Biochemist: How does a nanobody grip a helical surface where acidic and basic side chains crowd beside methionines and tyrosines? That is the problem posed by this bacterial DUF1844 domain-containing protein.

Target sequence: MDAKEEVLNREKESEENSKKRESENQIPPLKMSFSLFISSLGMQALMHLGEIVNPLTNKKEQDLKQAKQTIDILEILEQKTKGNLDKDEEQMLKNLLYEVMMKYVEKNK

Starting nanobody: QVQLQESGGGLVQAGGSLRLSCAVSGITFSSARLYWYRQAPGKQRELVAIISIVGKEFYADSAKGRFTISRDNTKNTVYLQMDNLKPEDTAVYYCNAYFGGTDYWGQGTQVTVSS

Predicted starting complex, target first:
Amino acid sequence: MDAKEEVLNREKESEENSKKRESENQIPPLKMSFSLFISSLGMQALMHLGEIVNPLTNKKEQDLKQAKQTIDILEILEQKTKGNLDKDEEQMLKNLLYEVMMKYVEKNK
Amino acid sequence: QVQLQESGGGLVQAGGSLRLSCAVSGITFSSARLYWYRQAPGKQRELVAIISIVGKEFYADSAKGRFTISRDNTKNTVYLQMDNLKPEDTAVYYCNAYFGGTDYWGQGTQVTVSS
Repeated sequence: MDAKEEVLNREKESEENSKKRESENQIPPLKMSFSLFISSLGMQALMHLGEIVNPLTNKKEQDLKQAKQTIDILEILEQKTKGNLDKDEEQMLKNLLYEVMMKYVEKNK
Repeated sequence: QVQLQESGGGLVQAGGSLRLSCAVSGITFSSARLYWYRQAPGKQRELVAIISIVGKEFYADSAKGRFTISRDNTKNTVYLQMDNLKPEDTAVYYCNAYFGGTDYWGQGTQVTVSS
């Protein structure tokens, strides 16, 4: 390889490595918001109700005891945040609780 | 010590009504989620109704439109109003309170619906 080609390859690799590192460094940190937090709890409840796949087993599995526990957490949050949520947060929590509780009724046949 | 005591069961003609009560002591009732279950002979226990800590009501399909769950936090009592009763509603009805991660059960009350 001549020296010019080697320098160009090294610059190309350096630029690619910088772009790759810059892209990895620009992965935004996960912002925890109340909406994200209750969404994650809602998904956890749905997973325990067998409505979504458990990523560890790659199967839909039911654990009604754990579902009940997660629903309890959501209800405690509803009580403790009363009067302190914006309109979107309040509506989201209400809808989520309604959905998971109705699924709990359906699965407790 | 936690106690749940059901009452109001009995024998009733089809089409009739009964009101079940469950008095609860030994827990903070206003922080408990309350349930009614029933179990007919030879069958698995089934959920009938739920009332949440904030008073939201949820019903199994077999109960919708006929049964009403309610709670009175001043009397530490949960109720099940059962209307238009059918012979298939014959069962032992159980009160359940979910509080502090634990389920507490009553002894049950017999409801018998004759044709």

Structural biologist: It has to accommodate both charges while covering the nonpolar patch. Every structure and binding change here is computed, with nothing measured at the bench. Numbering runs sequentially along each chain, without an antibody scheme, and each design is compared with the parent sequence, the best so far.

Biochemist: What do S52G and V54D do in CDR2?

Structural biologist: Predicted affinity is essentially unchanged, so the parent sequence stays. Position 52 only grazes target Glu75 either way. Asp54 puts a negative charge near target Glu75 and Glu78, a cost perhaps offset by new contacts elsewhere, including a hydrogen bond from binder Asn96 to target Lys68.

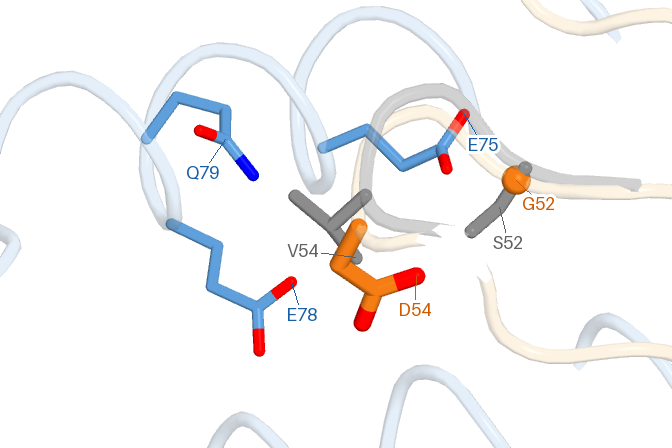
S52G and V54D near target Glu75, Glu78 and Gln79, with old side chains gray, new ones orange and target residues blue. Only one of the repeated predictions is pictured each time, with dashes for its possible hydrogen bonds; the discussion ignores those that don't recur across predictions.

Biochemist: And S30G, in CDR1?

Structural biologist: Again predicted affinity holds level, and the mutation is not kept. Ser30 only brushes target Gln79, so glycine probably has little to lose.

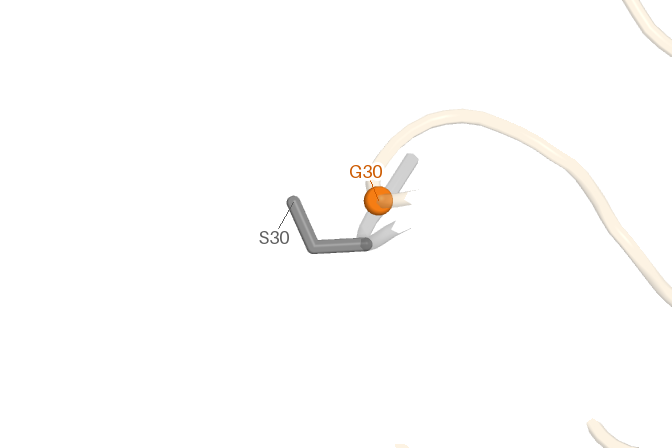
S30G, with no target residue close enough to draw.

Biochemist: What about Y35M in CDR1 with Y59D in CDR2?

Structural biologist: Predicted affinity is lower. Tyr35 rests against target Lys68 and Tyr59 skims target Val105, but the variant has no reliable pose, and either mutation could be responsible.

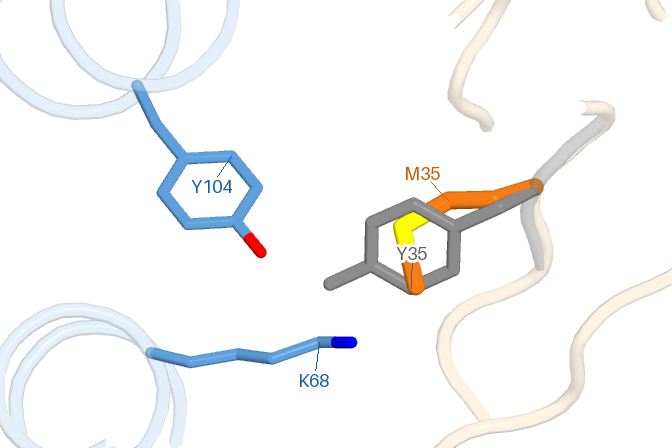
Y35M overlaid on the parent's pose, near target Lys68 and Tyr104.

Biochemist: Suppose R33Y, I53K and D103W come together, one in each CDR?

Structural biologist: That gives lower predicted affinity and no dependable pose. The mutations remove the salt bridges from Arg33 to target Glu75 and from Asp103 to target Lys68. That may be the cost, though their effects cannot be separated.

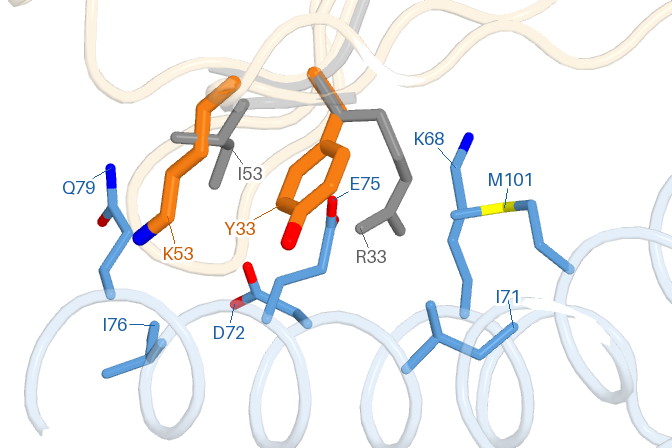
R33Y and I53K overlaid on the parent's pose, near target Lys68, Asp72, Glu75 and Gln79.

Biochemist: How about S52G and I53D, with N96G in CDR3?

Structural biologist: Predicted affinity is lower, and the placement is uncertain. Ile53 lies against target Glu75 and Gln79, so aspartate there could be repelled. The glycines might also loosen the loops.

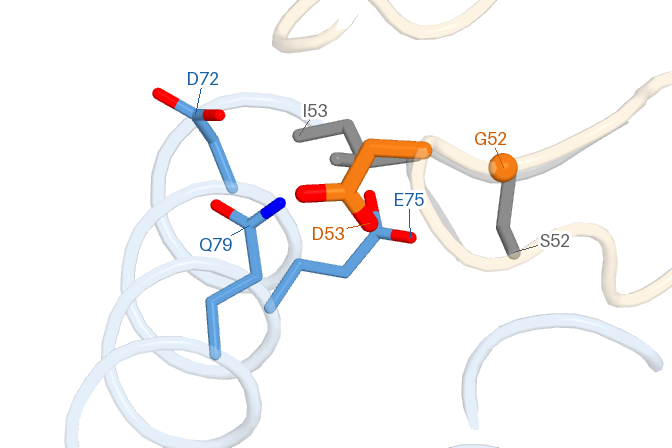
I53D and S52G overlaid on the parent's pose, near target Asp72, Glu75 and Gln79.

Biochemist: What does Y35F do alone?

Structural biologist: It lowers predicted affinity and leaves no trustworthy pose. Only a hydroxyl is removed, and the packing of Tyr35 on target Lys68 doesn't explain why that matters.

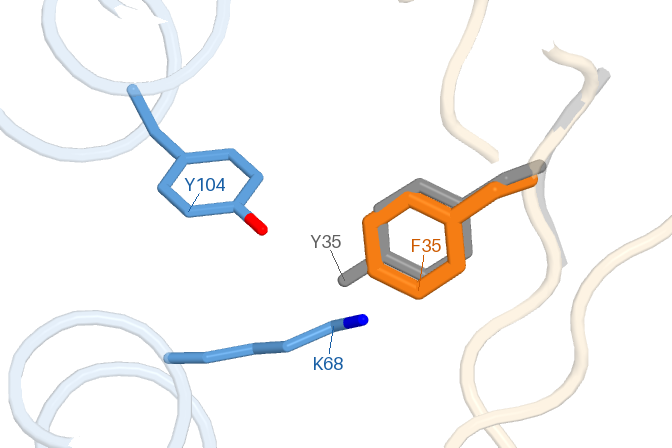
Y35F beside target Lys68 and Tyr104.

Biochemist: And K56R and F58Y in CDR2, with G100Q in CDR3?

Structural biologist: Predicted affinity is higher, making this the parent sequence. Arg56 keeps the salt bridge to target Glu78 and adds packing on target Lys94, despite their like charges. Tyr58 covers target Tyr98, Met101 and Met102, as phenylalanine does, while Gln100 makes no lasting contact. No single mutation can take the credit.

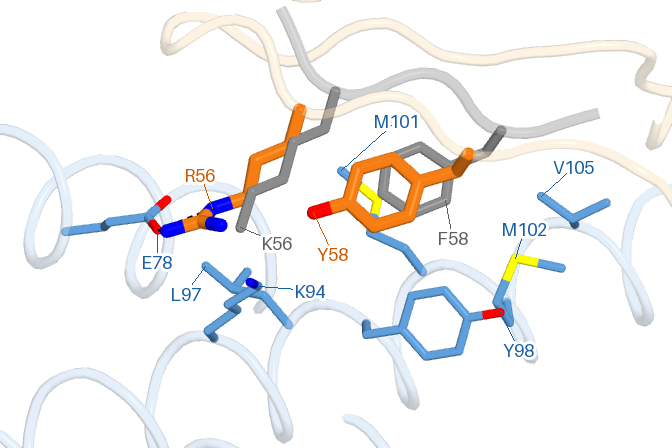
K56R and F58Y near target Glu78, Lys94, Tyr98, Met101 and Met102.

Biochemist: What happens with Y98F in the binder's CDR3?

Structural biologist: Higher predicted affinity earns it a place in the parent sequence. The ring still meets target Lys68 and Asp72 and now reaches Lys65 and Gln69. Without its hydroxyl, it may settle more easily along the nonpolar stems of these side chains.

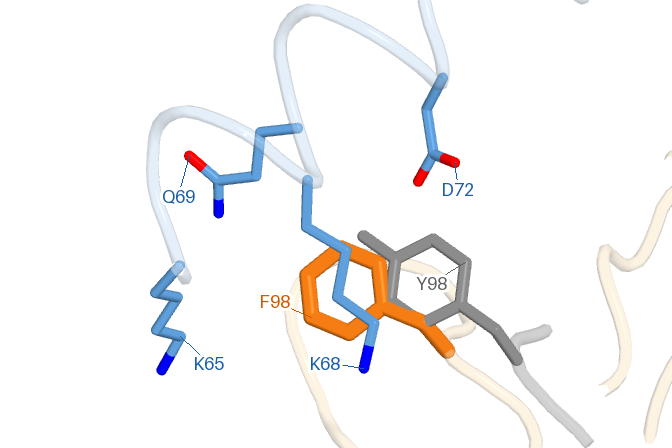
Binder Y98F beside target Lys65, Lys68, Gln69 and Asp72.

Biochemist: What about Y58D with F98L?

Structural biologist: Predicted affinity is far lower, with no credible pose. Both positions lose aromatic rings, and aspartate would bring a charge against the target's methionines. Either change could contribute.

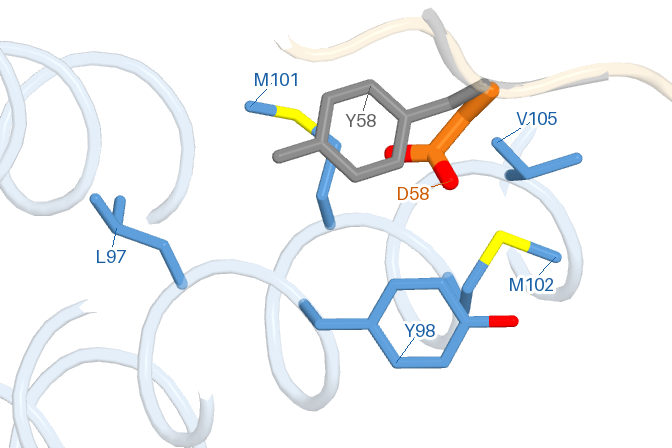
Y58D overlaid on the parent's pose, near target Tyr98, Met101 and Met102.

Biochemist: And V54I with the reversions Y58F and F98Y?

Structural biologist: The result is much lower predicted affinity. Ile54 adds packing on target Glu78 and Phe58 keeps the same partners, but binder Tyr98 retains only target Lys68, and binder Ile53 loses target Gln79. This fits a preference for phenylalanine at 98 without isolating it.

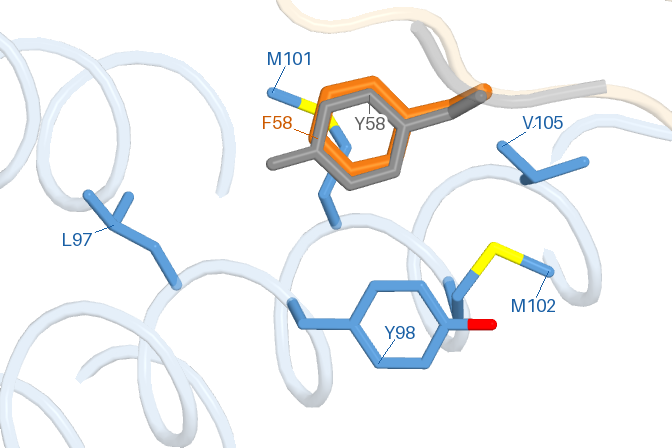
Y58F beside target Tyr98, Met101 and Met102.

Biochemist: What does reversing a charge with R56E do?

Structural biologist: Predicted affinity is sharply lower, and no pose is convincing. Arg56 pairs with target Glu78, so glutamate presumably turns attraction into repulsion, which nearby target Lys94 does not make up for.

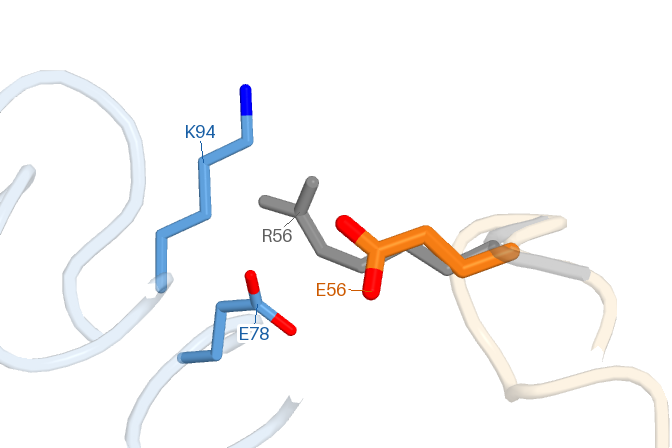
R56E near target Glu78 and Lys94.

Biochemist: And Y58R?

Structural biologist: This too has far lower predicted affinity and no settled pose. Arginine is large, but its charged tip is probably a poor substitute for a ring against target Tyr98, Met101 and Met102.

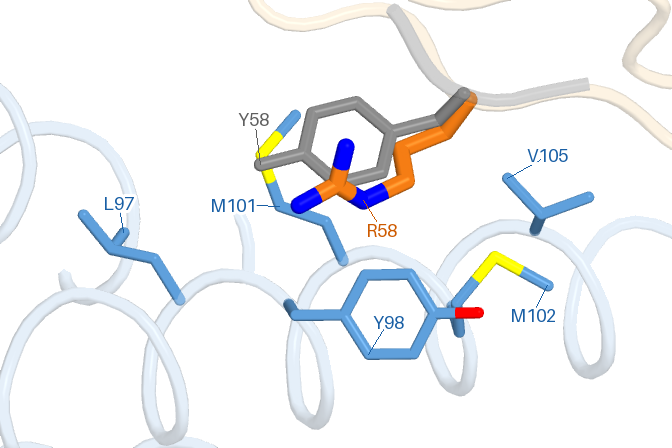
Y58R near target Tyr98, Met101 and Met102.

Biochemist: How do I53K and Y59L fare in CDR2?

Structural biologist: Predicted affinity is higher, and both enter the parent sequence. Lys53 keeps the backbone hydrogen bond to target Glu75 and the packing on Glu75 and Gln79, and adds a salt bridge to target Asp72. Leu59, like the tyrosine, hardly meets the target, and binder Ser52 loses a hydrogen bond to Glu75. The new bridge is a plausible cause, though not isolated, and the earlier design containing I53K may have suffered from its other mutations.

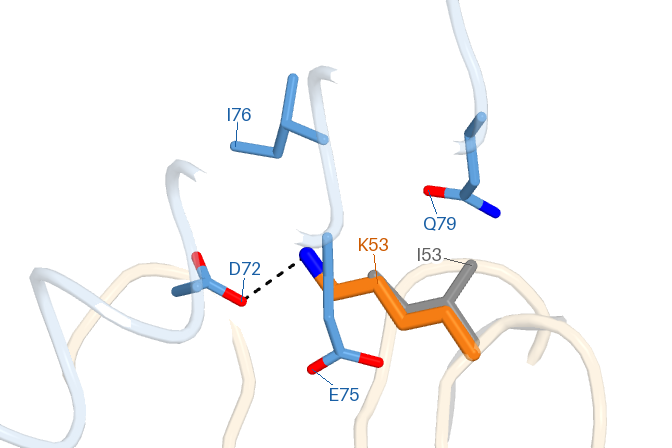
I53K near target Asp72, Glu75 and Gln79.

Biochemist: What about Y35S?

Structural biologist: It gives higher predicted affinity and is carried forward. Serine gives up the tyrosine's packing on target Lys68 and Tyr104, while binder Ile50 picks up Tyr104 and Val54 meets target Gln79. Other contacts disappear, including a bridge from binder Arg33 to target Asp72. The contacts don't clearly explain the gain, or why phenylalanine fared worse in an earlier parent.

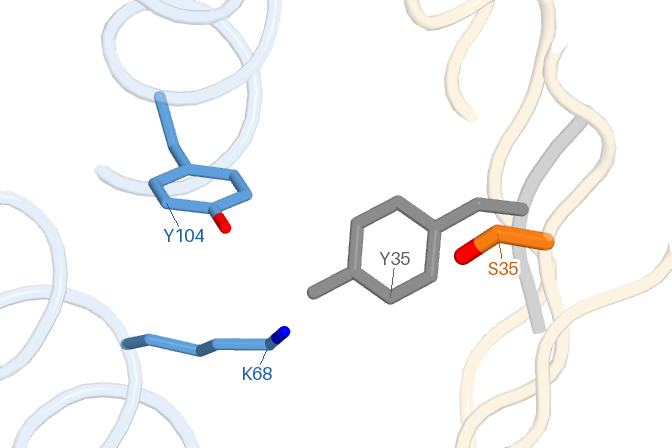
Y35S near target Lys68 and Tyr104.

Biochemist: And the charge reversal R33D in CDR1?

Structural biologist: Predicted affinity is higher, so this becomes the parent sequence. Arg33 bridges to target Glu75 and leans on Met101, whereas Asp33 bridges to target Lys68, despite lying near Asp72 and Glu75. The pose shifts: binder Leu47 trades target Tyr104 and Asn108 for Met102, and Ser52 regains its hydrogen bond to Glu75. The benefit may come from this whole rearrangement.

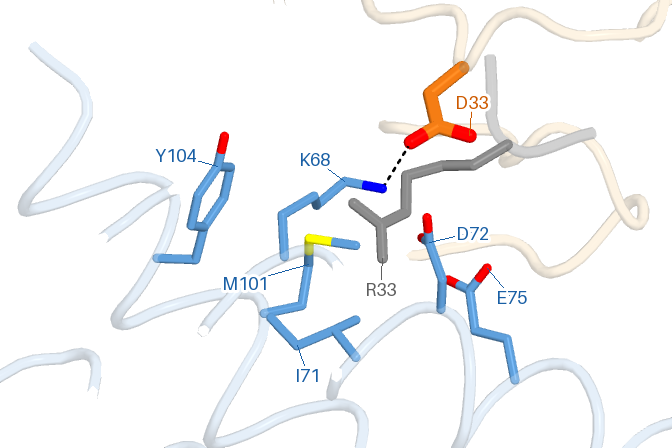
R33D near target Lys68, Asp72, Glu75 and Met101.

Biochemist: What do V54I, R56Y and Y58V do together?

Structural biologist: Predicted affinity is much lower, with the pose unresolved. In the shifted parent, Val54 touches target Glu75, Arg56 bridges to Glu78, and Tyr58 hydrogen-bonds to Glu75 while covering the nonpolar patch. Losing both the charge and that ring probably hurts, though the blame cannot be divided.

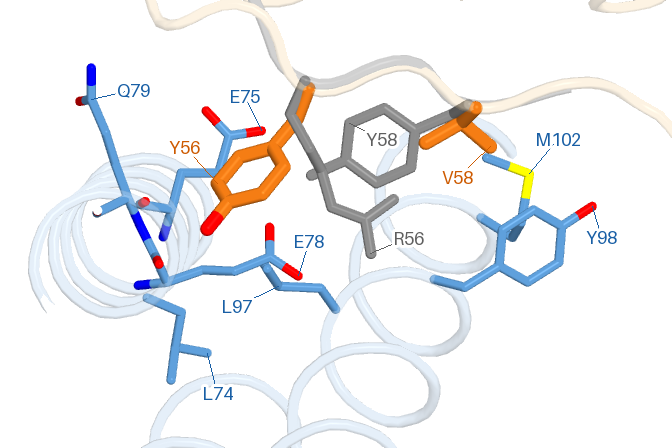
R56Y and Y58V overlaid on the parent's pose, near target Glu75, Glu78, Leu97, Tyr98 and Met102.

Biochemist: And R56K?

Structural biologist: Predicted affinity is about the same, and Arg56 stays. Lysine loses the hydrogen bond to the backbone of target Lys94 but keeps the Glu78 bridge and the packing on Leu97. Positive charge seems to matter more than which residue supplies it.

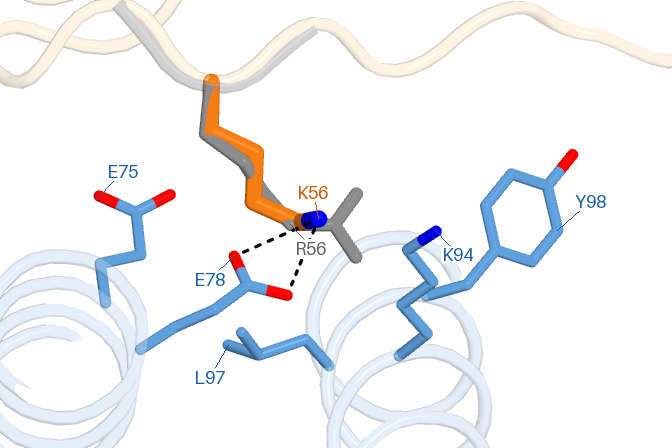
R56K near target Glu78, Lys94 and Leu97.

Biochemist: Which design comes out best overall?

Structural biologist: The one carrying R33D, Y35S, I53K, K56R, F58Y, Y59L, Y98F and G100Q. Its predicted affinity is far higher than at the start, and its interface is modelled with confidence.

Final nanobody: QVQLQESGGGLVQAGGSLRLSCAVSGITFSSADLSWYRQAPGKQRELVAIISKVGREYLADSAKGRFTISRDNTKNTVYLQMDNLKPEDTAVYYCNAFFQGTDYWGQGTQVTVSS

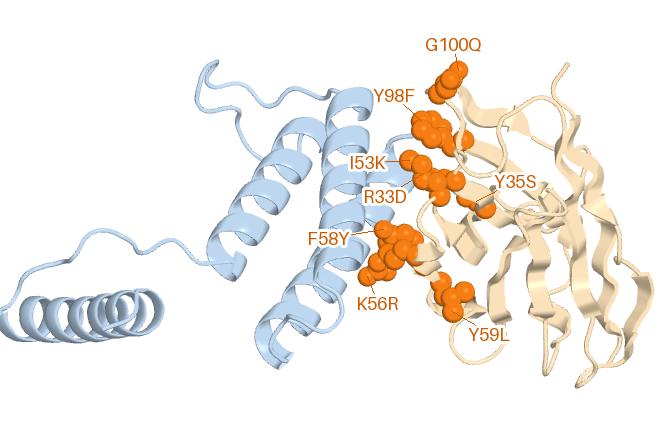
The final complex, with the target pale blue, the binder pale orange and side chains that differ from the start as orange spheres.

Biochemist: So what does this target want from a binder?

Structural biologist: The predictions favor charges matched to local partners: lysine at binder position 53 for target Asp72, arginine or lysine at 56 for Glu78, and aspartate at 33 for Lys68. They also favor aromatic rings, with Tyr58 over target Leu97, Tyr98, Met101 and Met102, and binder Phe98 against Lys68. Binder Tyr37, Leu47 and Ile50 extend the nonpolar cover across target Met101, Met102 and Val105, and Ser52 hydrogen-bonds to Glu75. Serine is preferred at 35, for unclear reasons. They argue against an acid at 56, a charged or small side chain at 58 and, less certainly, an acid at 53.